# Nanobody design against Candidatus Berkelbacteria thioredoxin

The target was thioredoxin from Candidatus Berkelbacteria.

Target sequence: MNENIELLDFYAEWCGPCQMMKPIIEELEKEIGDKVKITKVNVDENQNLASEYEVMSLPTFIIKKDKQIVDKISGEISKSELMKKLV

Starting nanobody, numbered sequentially along the chain: QVQLVESGGGLVQPGGSLRLSCAASGSPGGIYYSGWYRQAPGKQRELVAHIYADGYIIYADSVKGRFTISRDNAKNTVYLQMNSLKPEDTAVYYCNEAYKTYTDDTDGWSGVEFSWGQGTQVTVSS

Computed backbone of the complex, before any changes:
Amino acid sequence: MNENIELLDFYAEWCGPCQMMKPIIEELEKEIGDKVKITKVNVDENQNLASEYEVMSLPTFIIKKDKQIVDKISGEISKSELMKKLV
Amino acid sequence: QVQLVESGGGLVQPGGSLRLSCAASGSPGGIYYSGWYRQAPGKQRELVAHIYADGYIIYADSVKGRFTISRDNAKNTVYLQMNSLKPEDTAVYYCNEAYKTYTDDTDGWSGVEFSWGQGTQVTVSS
Repeated sequence: MNENIELLDFYAEWCGPCQMMKPIIEELEKEIGDKVKITKVNVDENQNLASEYEVMSLPTFIIKKDKQIVDKISGEISKSELMKKLV
Repeated sequence: QVQLVESGGGLVQPGGSLRLSCAASGSPGGIYYSGWYRQAPGKQRELVAHIYADGYIIYADSVKGRFTISRDNAKNTVYLQMNSLKPEDTAVYYCNEAYKTYTDDTDGWSGVEFSWGQGTQVTVSS
């Protein structure tokens, strides 16, 4: 297991597909939150961070390993597909 | 392919008014919302207003009652009427539009994609 895995979940309250992902992210947090740091980023409250990661679509999931971006996923994604990218 | 061009910024006295325009060119089909954001020096960009395709409107609390967003679909143009301007409204104003995106694996839309304008400066001088 890699202890330095982060998932950044960029979302907005007005984003319907982002709301559909919410229970999926909650399930992931329960299952692997002790192994993957999950950070939920509301882009309307964190525009600097969204700009830093060049987030031009929502939802956007960024996976970092040892502080390096290894994947950037745009749009809804199944729990199983997202889990594959984290393990 | 969608290009957004803002206009209408400038220098205005406190209590004055400005009207910003944002004209879209290209293929703007599938619009989810049009909107305005602003960024003051040293601050992060913040939401000002969204107008959704069905006509629903959201304003930031700091501008409610003073600003009005509207859209002319025939001209593919969104407007921001700014009244009772205050020094704290000084910022670069950016228009943006969000477009629904779809994948074969979802029933309905799967996300949104943004286009942003270049920004127009609004300065409210004391």

All structures and binding effects here came from computation, not from measurement.

## CDR2 and CDR3

The first variant combined Y52F in CDR2 with W109Y in CDR3. The starting design could not be placed reliably on the target, so neither original residue had a known partner. The predicted effect was negative. The variant's placement was also uncertain, leaving no contacts to explain the result.

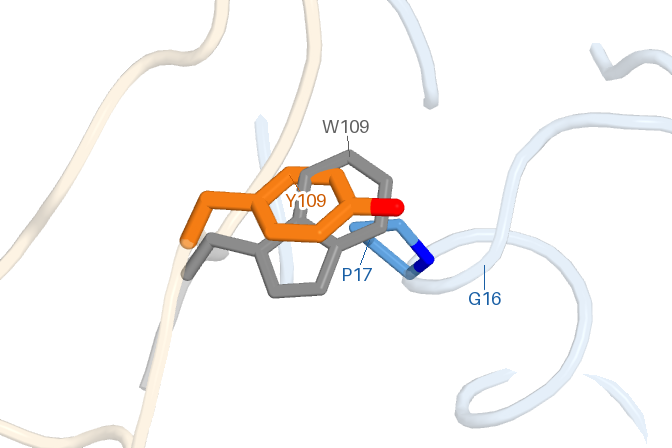
W109Y with target G16 and P17, showing the old side chain in gray, the new one in orange and target residues in blue. Only one of the repeated predictions is pictured each time, with dashes for its possible hydrogen bonds; only those that persist from model to model count as bonds in the text.

Y52K and G111D introduced opposite charges into CDR2 and CDR3 of the starting design, again at positions with no established contacts. This pair had a negative predicted effect, and the binding mode stayed unresolved.

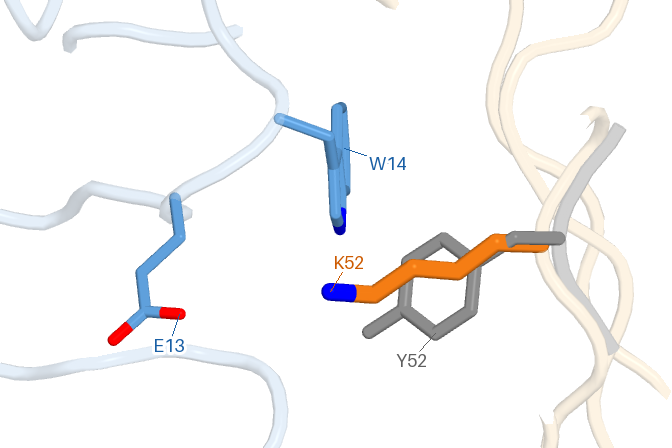
Y52K with target E13 and W14, the old binder overlaid on the new pose.

E113K alone reversed the charge of a CDR3 residue whose surroundings were unknown. The predicted effect was negative, with no trustworthy complex to show why.

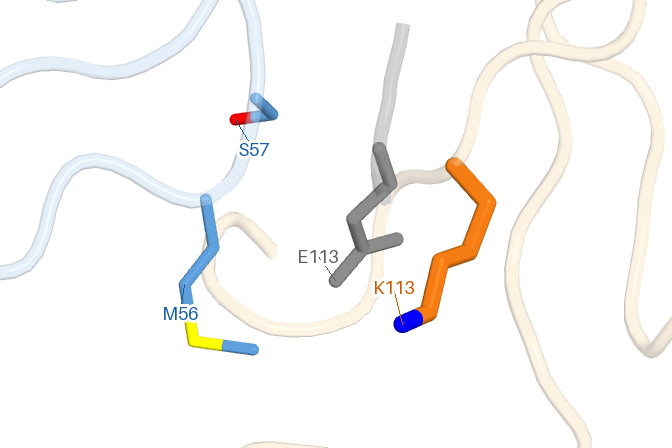
E113K with target M56 and S57.

## CDR1 and the other loops

Y32Q and Y33I in CDR1, with F114L in CDR3, removed three aromatic rings that had no assignable partners. Together they were negative in the prediction. The placement remained doubtful, and no single mutation could be blamed.

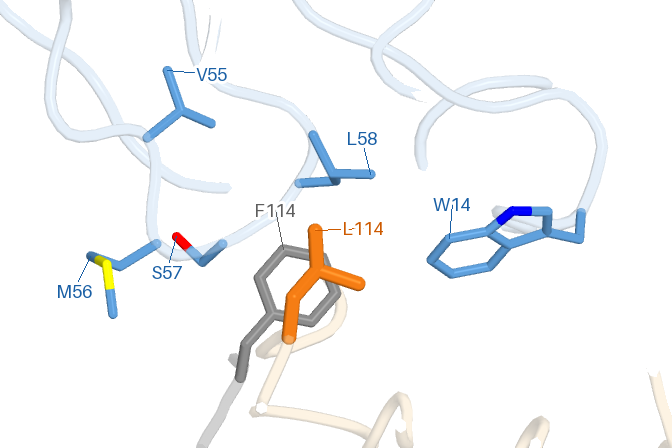
F114L with target W14, V55, M56, S57 and L58.

G111Y and V112I added bulk at adjacent CDR3 positions, also without known contacts. Their predicted effect was negative, and no dependable pose emerged to account for it.

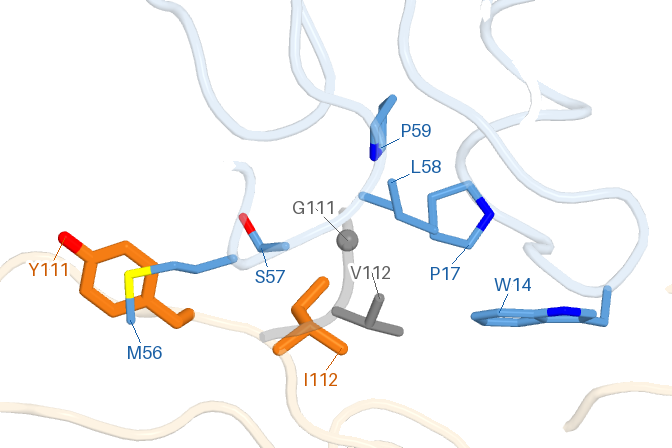
G111Y and V112I with target W14, P17, M56, S57, L58 and P59.

The next variant paired Y33L in CDR1 with I58K in CDR2, where neither old residue had a defined partner. The predicted effect was strongly positive, and this became the current lead. The nanobody now had a credible pose, with L33 against target W14 and K58 making no lasting contact. A compact hydrophobic leucine plausibly suited the tryptophan's indole ring, although this variant did not separate the two mutations.

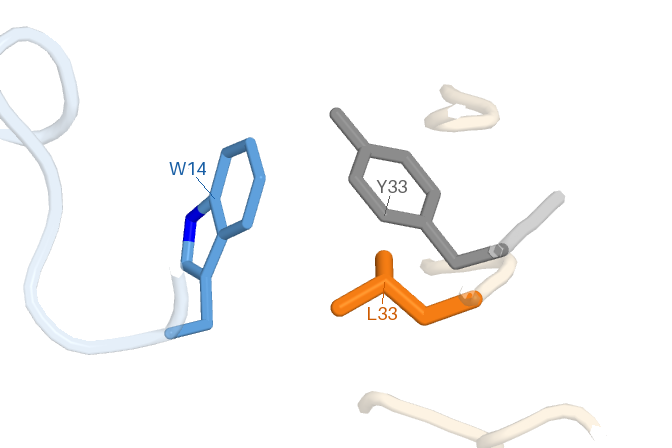
Y33L with target W14.

P28F and G30A in CDR1 were then combined with F114L. P28 and G30 had no consistent target contacts, while F114 lay against target M56, S57 and L58 and made a backbone-to-backbone hydrogen bond with M56. The predicted effect was positive, and all three were carried into the current lead.

L114 kept that bond and rested on target W14 and L58, whereas F28 and A30 still had no regular partner. Binder S110 gained contact with target E76, and the backbone of framework R45 bonded to target Q47. Leucine may have fitted the hydrophobic surface better, but the CDR1 mutations could have helped indirectly. F114L had also been part of an earlier negative variant, so its own share was unclear.

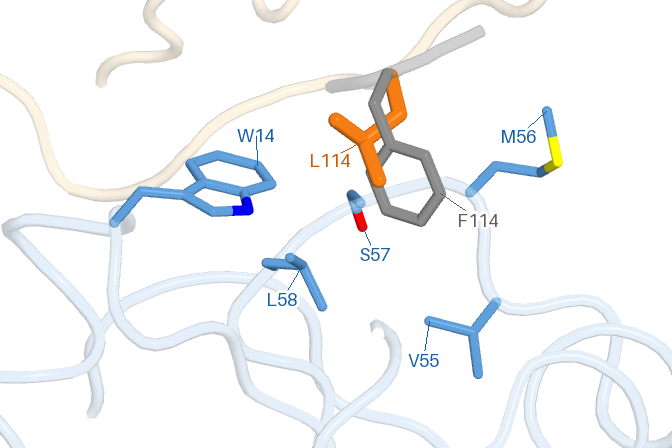
F114L with target W14, V55, M56, S57 and L58.

## Around target W14

Y32K replaced a CDR1 tyrosine that lay against target W14 and hydrogen-bonded to its backbone. The predicted effect was strongly negative. The nanobody could no longer be placed with confidence, perhaps because a flexible, charged side chain was a poor cover for this nonpolar surface.

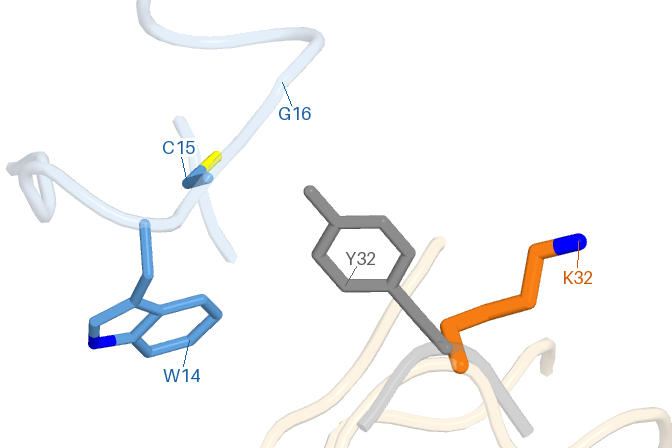
Y32K with target W14, C15 and G16, the variant overlaid on the earlier design's pose.

Another variant carried Y32D, Y52R and S110G. Y32 had both leaned on and bonded to target W14, Y52 had only grazed it, and S110 had rested on target E76 with a hydrogen bond between their backbones. The prediction showed a large negative effect.

D32 and R52 only brushed target W14, and G110 kept the backbone bond but lost the packing. Binder Y37 moved from target D44 to Q47, and binder R45 lost its bond to Q47. New contacts of binder Q44 with target N48 and binder L114 with target M56 did not compensate. Charge beside the tryptophan was again a possible cause, though not isolated here.

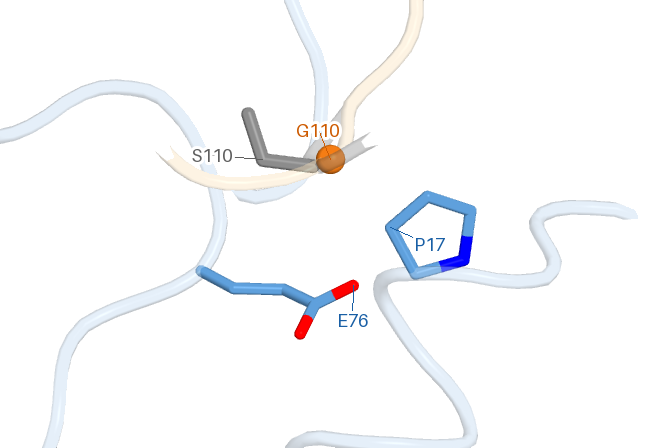
S110G with target P17 and E76.

L33G, A98K and G111S came together. L33 and the CDR3 residue A98 had both sat against target W14, while G111 lightly touched target P17, L58 and P59. Their predicted effect was strongly negative, and the pose became unreliable. Removing the leucine side chain or crowding the tryptophan with lysine could each have contributed.

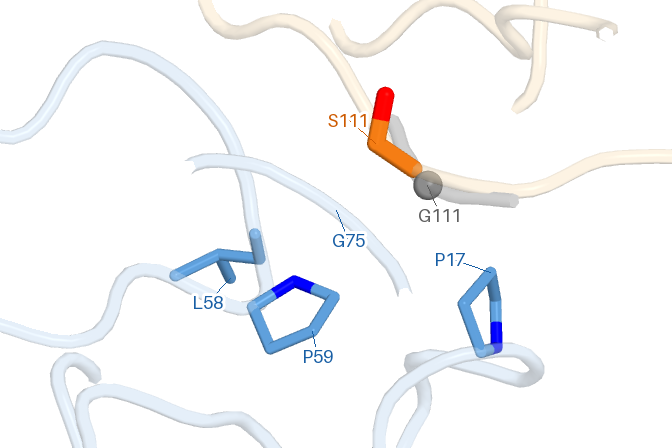
G111S with target P17, L58, P59 and G75.

## CDR3 and its neighbors

T106L, S110A and L114I all fell in CDR3. T106 had no stable contact, S110 held target E76, and L114 touched target W14 and L58 while bonding to the M56 backbone. The predicted effect came out negative.

The nanobody adopted a different pose. A110 rested on target W14 and bonded to the backbones of W14 and G16, I114 lay on target M56 and S57 without the earlier bond, and L106 stayed free. Isoleucine branches closer to the backbone than leucine and may have disturbed the pairing, but the shift could not be assigned to one mutation.

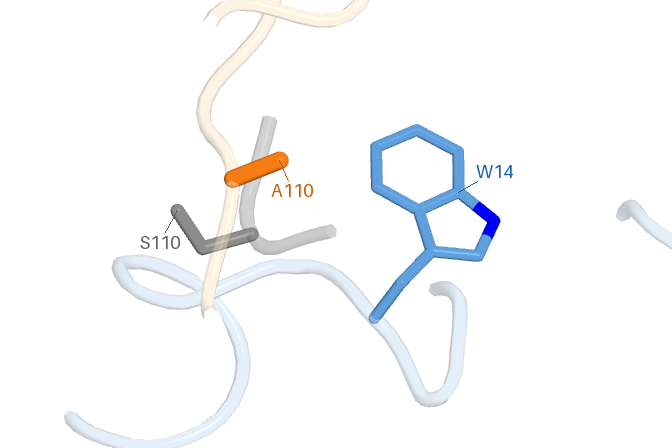
S110A with target W14, the old binder overlaid on the new pose.

Y32V, W109Y and S110T altered the residues that met target W14, the G16 and P17 pair at the start of a helix, and E76, respectively. The predicted effect was neutral, and the current lead stayed.

V32 still touched target W14 without the hydrogen bond, Y109 touched P17, and T110 preserved both interactions with E76. In the framework, binder Q44 gained bonds to the backbones of target Q47 and N48, Y37 shifted from target D44 to Q47, and R45 lost its bond. The Y32 hydrogen bond thus seemed dispensable in this combination, although gains and losses may have canceled.

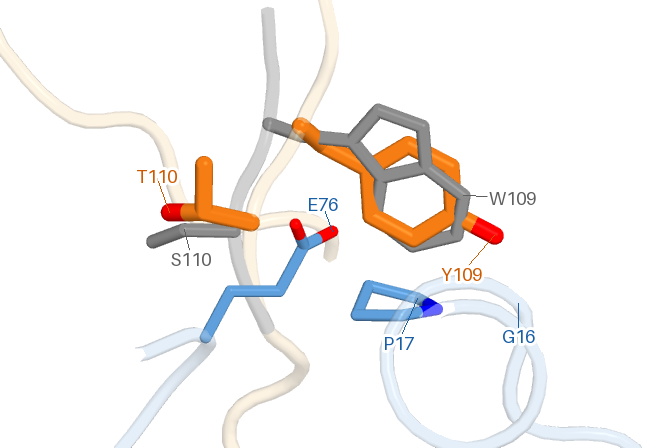
W109Y and S110T with target G16, P17 and E76.

A98M lengthened the small side chain that sat against target W14. On its own it had a strongly negative predicted effect. No reliable pose remained. Since methionine is hydrophobic, lack of room was the likely problem, which would also fit the earlier variant containing A98K.

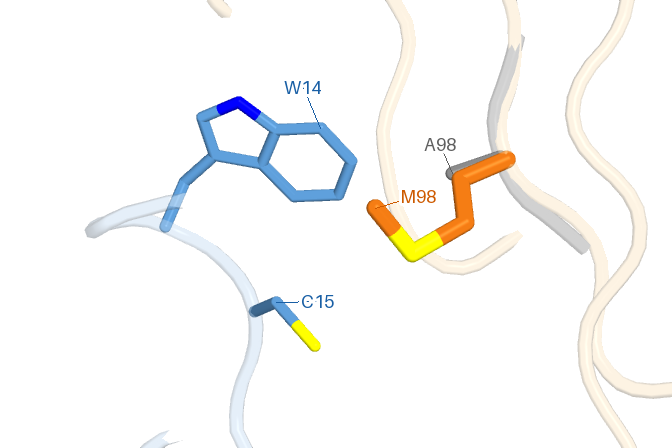
A98M with target W14 and C15, the variant overlaid on the earlier design's pose.

Y32F, W109F and S110N revisited the residues facing target W14, G16 and P17, and E76. For this combination the predicted effect was large and negative.

The pose changed: F32 lay against target W14, V43 and L58, F109 took over the E76 contacts, and N110 bonded to target S57, S74 and the G75 backbone. CDR3 appeared to have slipped along the target, and its new hydrogen bonds did not make up for the arrangement it had left.

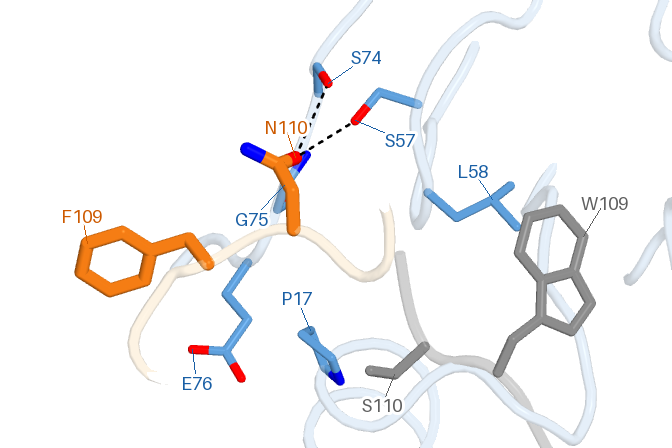
W109F and S110N with target P17, S57, L58, S74, G75 and E76, the old binder overlaid on the new pose.

## The surface from target W14 to E76

L33Y restored the original tyrosine in place of the leucine resting on target W14. The predicted effect was strongly negative. Y33 still reached the tryptophan, but binder H50 lost contact with it and binder R45 lost its bond to target Q47. The larger ring probably kept its neighbors from seating properly. This single reversal supported Y33L as an important part of the earlier gain.

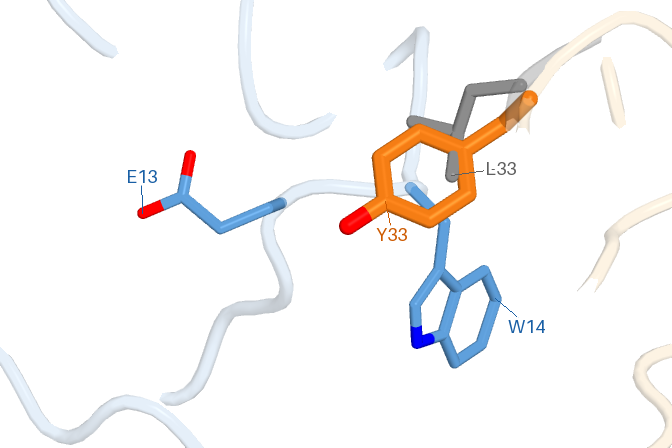
L33Y with target E13 and W14, the old binder overlaid on the new pose.

S110D, G111P and E113I changed the stretch of CDR3 where S110 bonded to target E76, G111 skimmed target P17, L58 and P59, and E113 brushed target M56 and S57. A strongly negative effect was predicted.

D110 lost target E76 and only grazed P17, P111 lay on target G75, and I113 remained marginal. Binder Y52, W109 and V112 gained contacts with target W14, E76 and P17, respectively, but the Y32 and R45 hydrogen bonds and the H50 contact disappeared. Repulsion between aspartate and target E76, or proline's restriction of the backbone, could have displaced the loop.

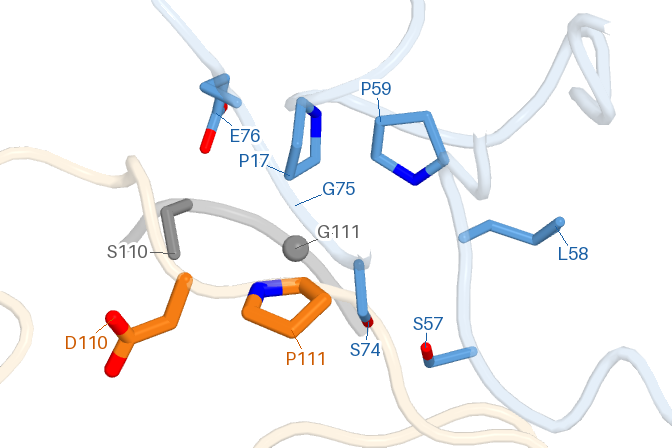
S110D and G111P with target P17, S57, L58, P59, S74, G75 and E76.

W109Y was then made alone, replacing the tryptophan that covered target G16 and P17. Its predicted effect was positive, and it joined the current lead. Y109 touched only P17, and binder L114 lost contact with target L58, so the contacts did not explain the gain. The smaller ring may simply have sat more easily on the proline. The accompanying mutations or a different background may have masked this benefit in earlier variants.

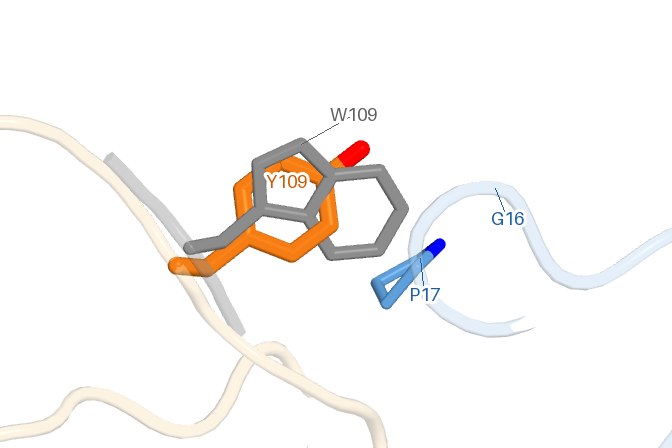
W109Y with target G16 and P17.

Y52F removed only the hydroxyl from a CDR2 residue that made glancing contact with target W14. The predicted effect was strongly negative, and the placement became uncertain. So light a contact did not explain the loss, though the hydroxyl may have supported the nanobody's own loop structure.

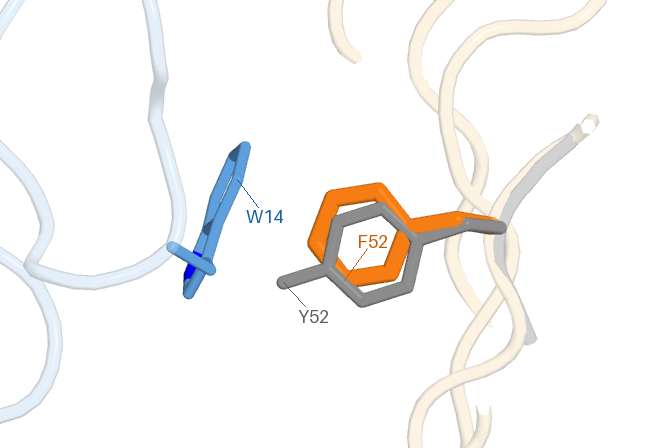
Y52F with target W14, the variant overlaid on the earlier design's pose.

L33F, Y52H and V112A changed three residues around target W14. L33 had rested on it, Y52 had grazed it, and V112 had touched both W14 and target L58 while bonding to the L58 backbone. In the prediction their joint effect was strongly negative, and no dependable pose survived. A ring at position 33, loss of the tyrosine at 52 and reduced hydrophobic cover at 112 were all plausible causes.

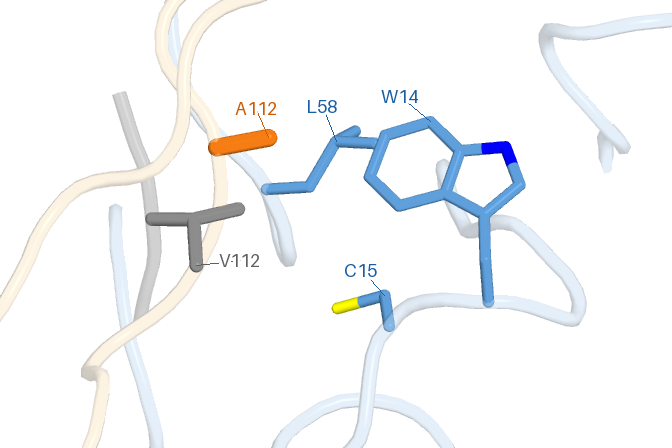
V112A with target W14, C15 and L58.

## The resulting interface

The best design carried P28F, G30A, Y33L, I58K, W109Y and F114L. Relative to the start, the predicted effect was strongly positive, and the interface was modeled with confidence.

Final sequence: QVQLVESGGGLVQPGGSLRLSCAASGSFGAIYLSGWYRQAPGKQRELVAHIYADGYIKYADSVKGRFTISRDNAKNTVYLQMNSLKPEDTAVYYCNEAYKTYTDDTDGYSGVELSWGQGTQVTVSS

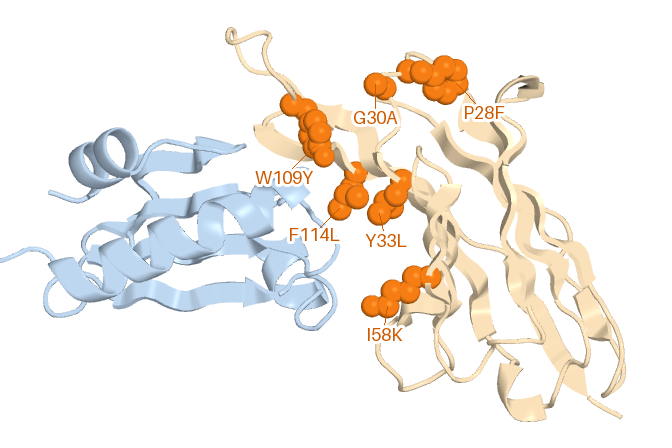
The whole final complex, with the target in pale blue, the binder in pale orange and side chains that differ from the start as orange spheres.

The predictions favored a close enclosure of target W14 by binder Y32, L33, H50, A98, V112 and L114. Size mattered: leucine was preferred to tyrosine at 33, and alanine to methionine at 98. Tyrosine at 32 added bonds to the backbones of target W14 and G16, although valine was tolerated in one combination. Position 52 favored tyrosine despite its faint contact.

CDR3 paired backbone to backbone with the target, S110 with E76, V112 with L58 and L114 with M56. The better-predicted designs kept serine or threonine at 110, glycine at 111 and compact aliphatic side chains at 112 and 114, and tyrosine at 109 best suited target P17. The framework supplied a polar edge, with binder Y37 bonding to target W14 and D44, Q44 to the target E45 backbone, and the R45 backbone to target Q47.

The predictions argued against charge at position 32, extra bulk at 33 or 98, removal of the Y52 hydroxyl, and combinations that pulled CDR3 out of its backbone pairing.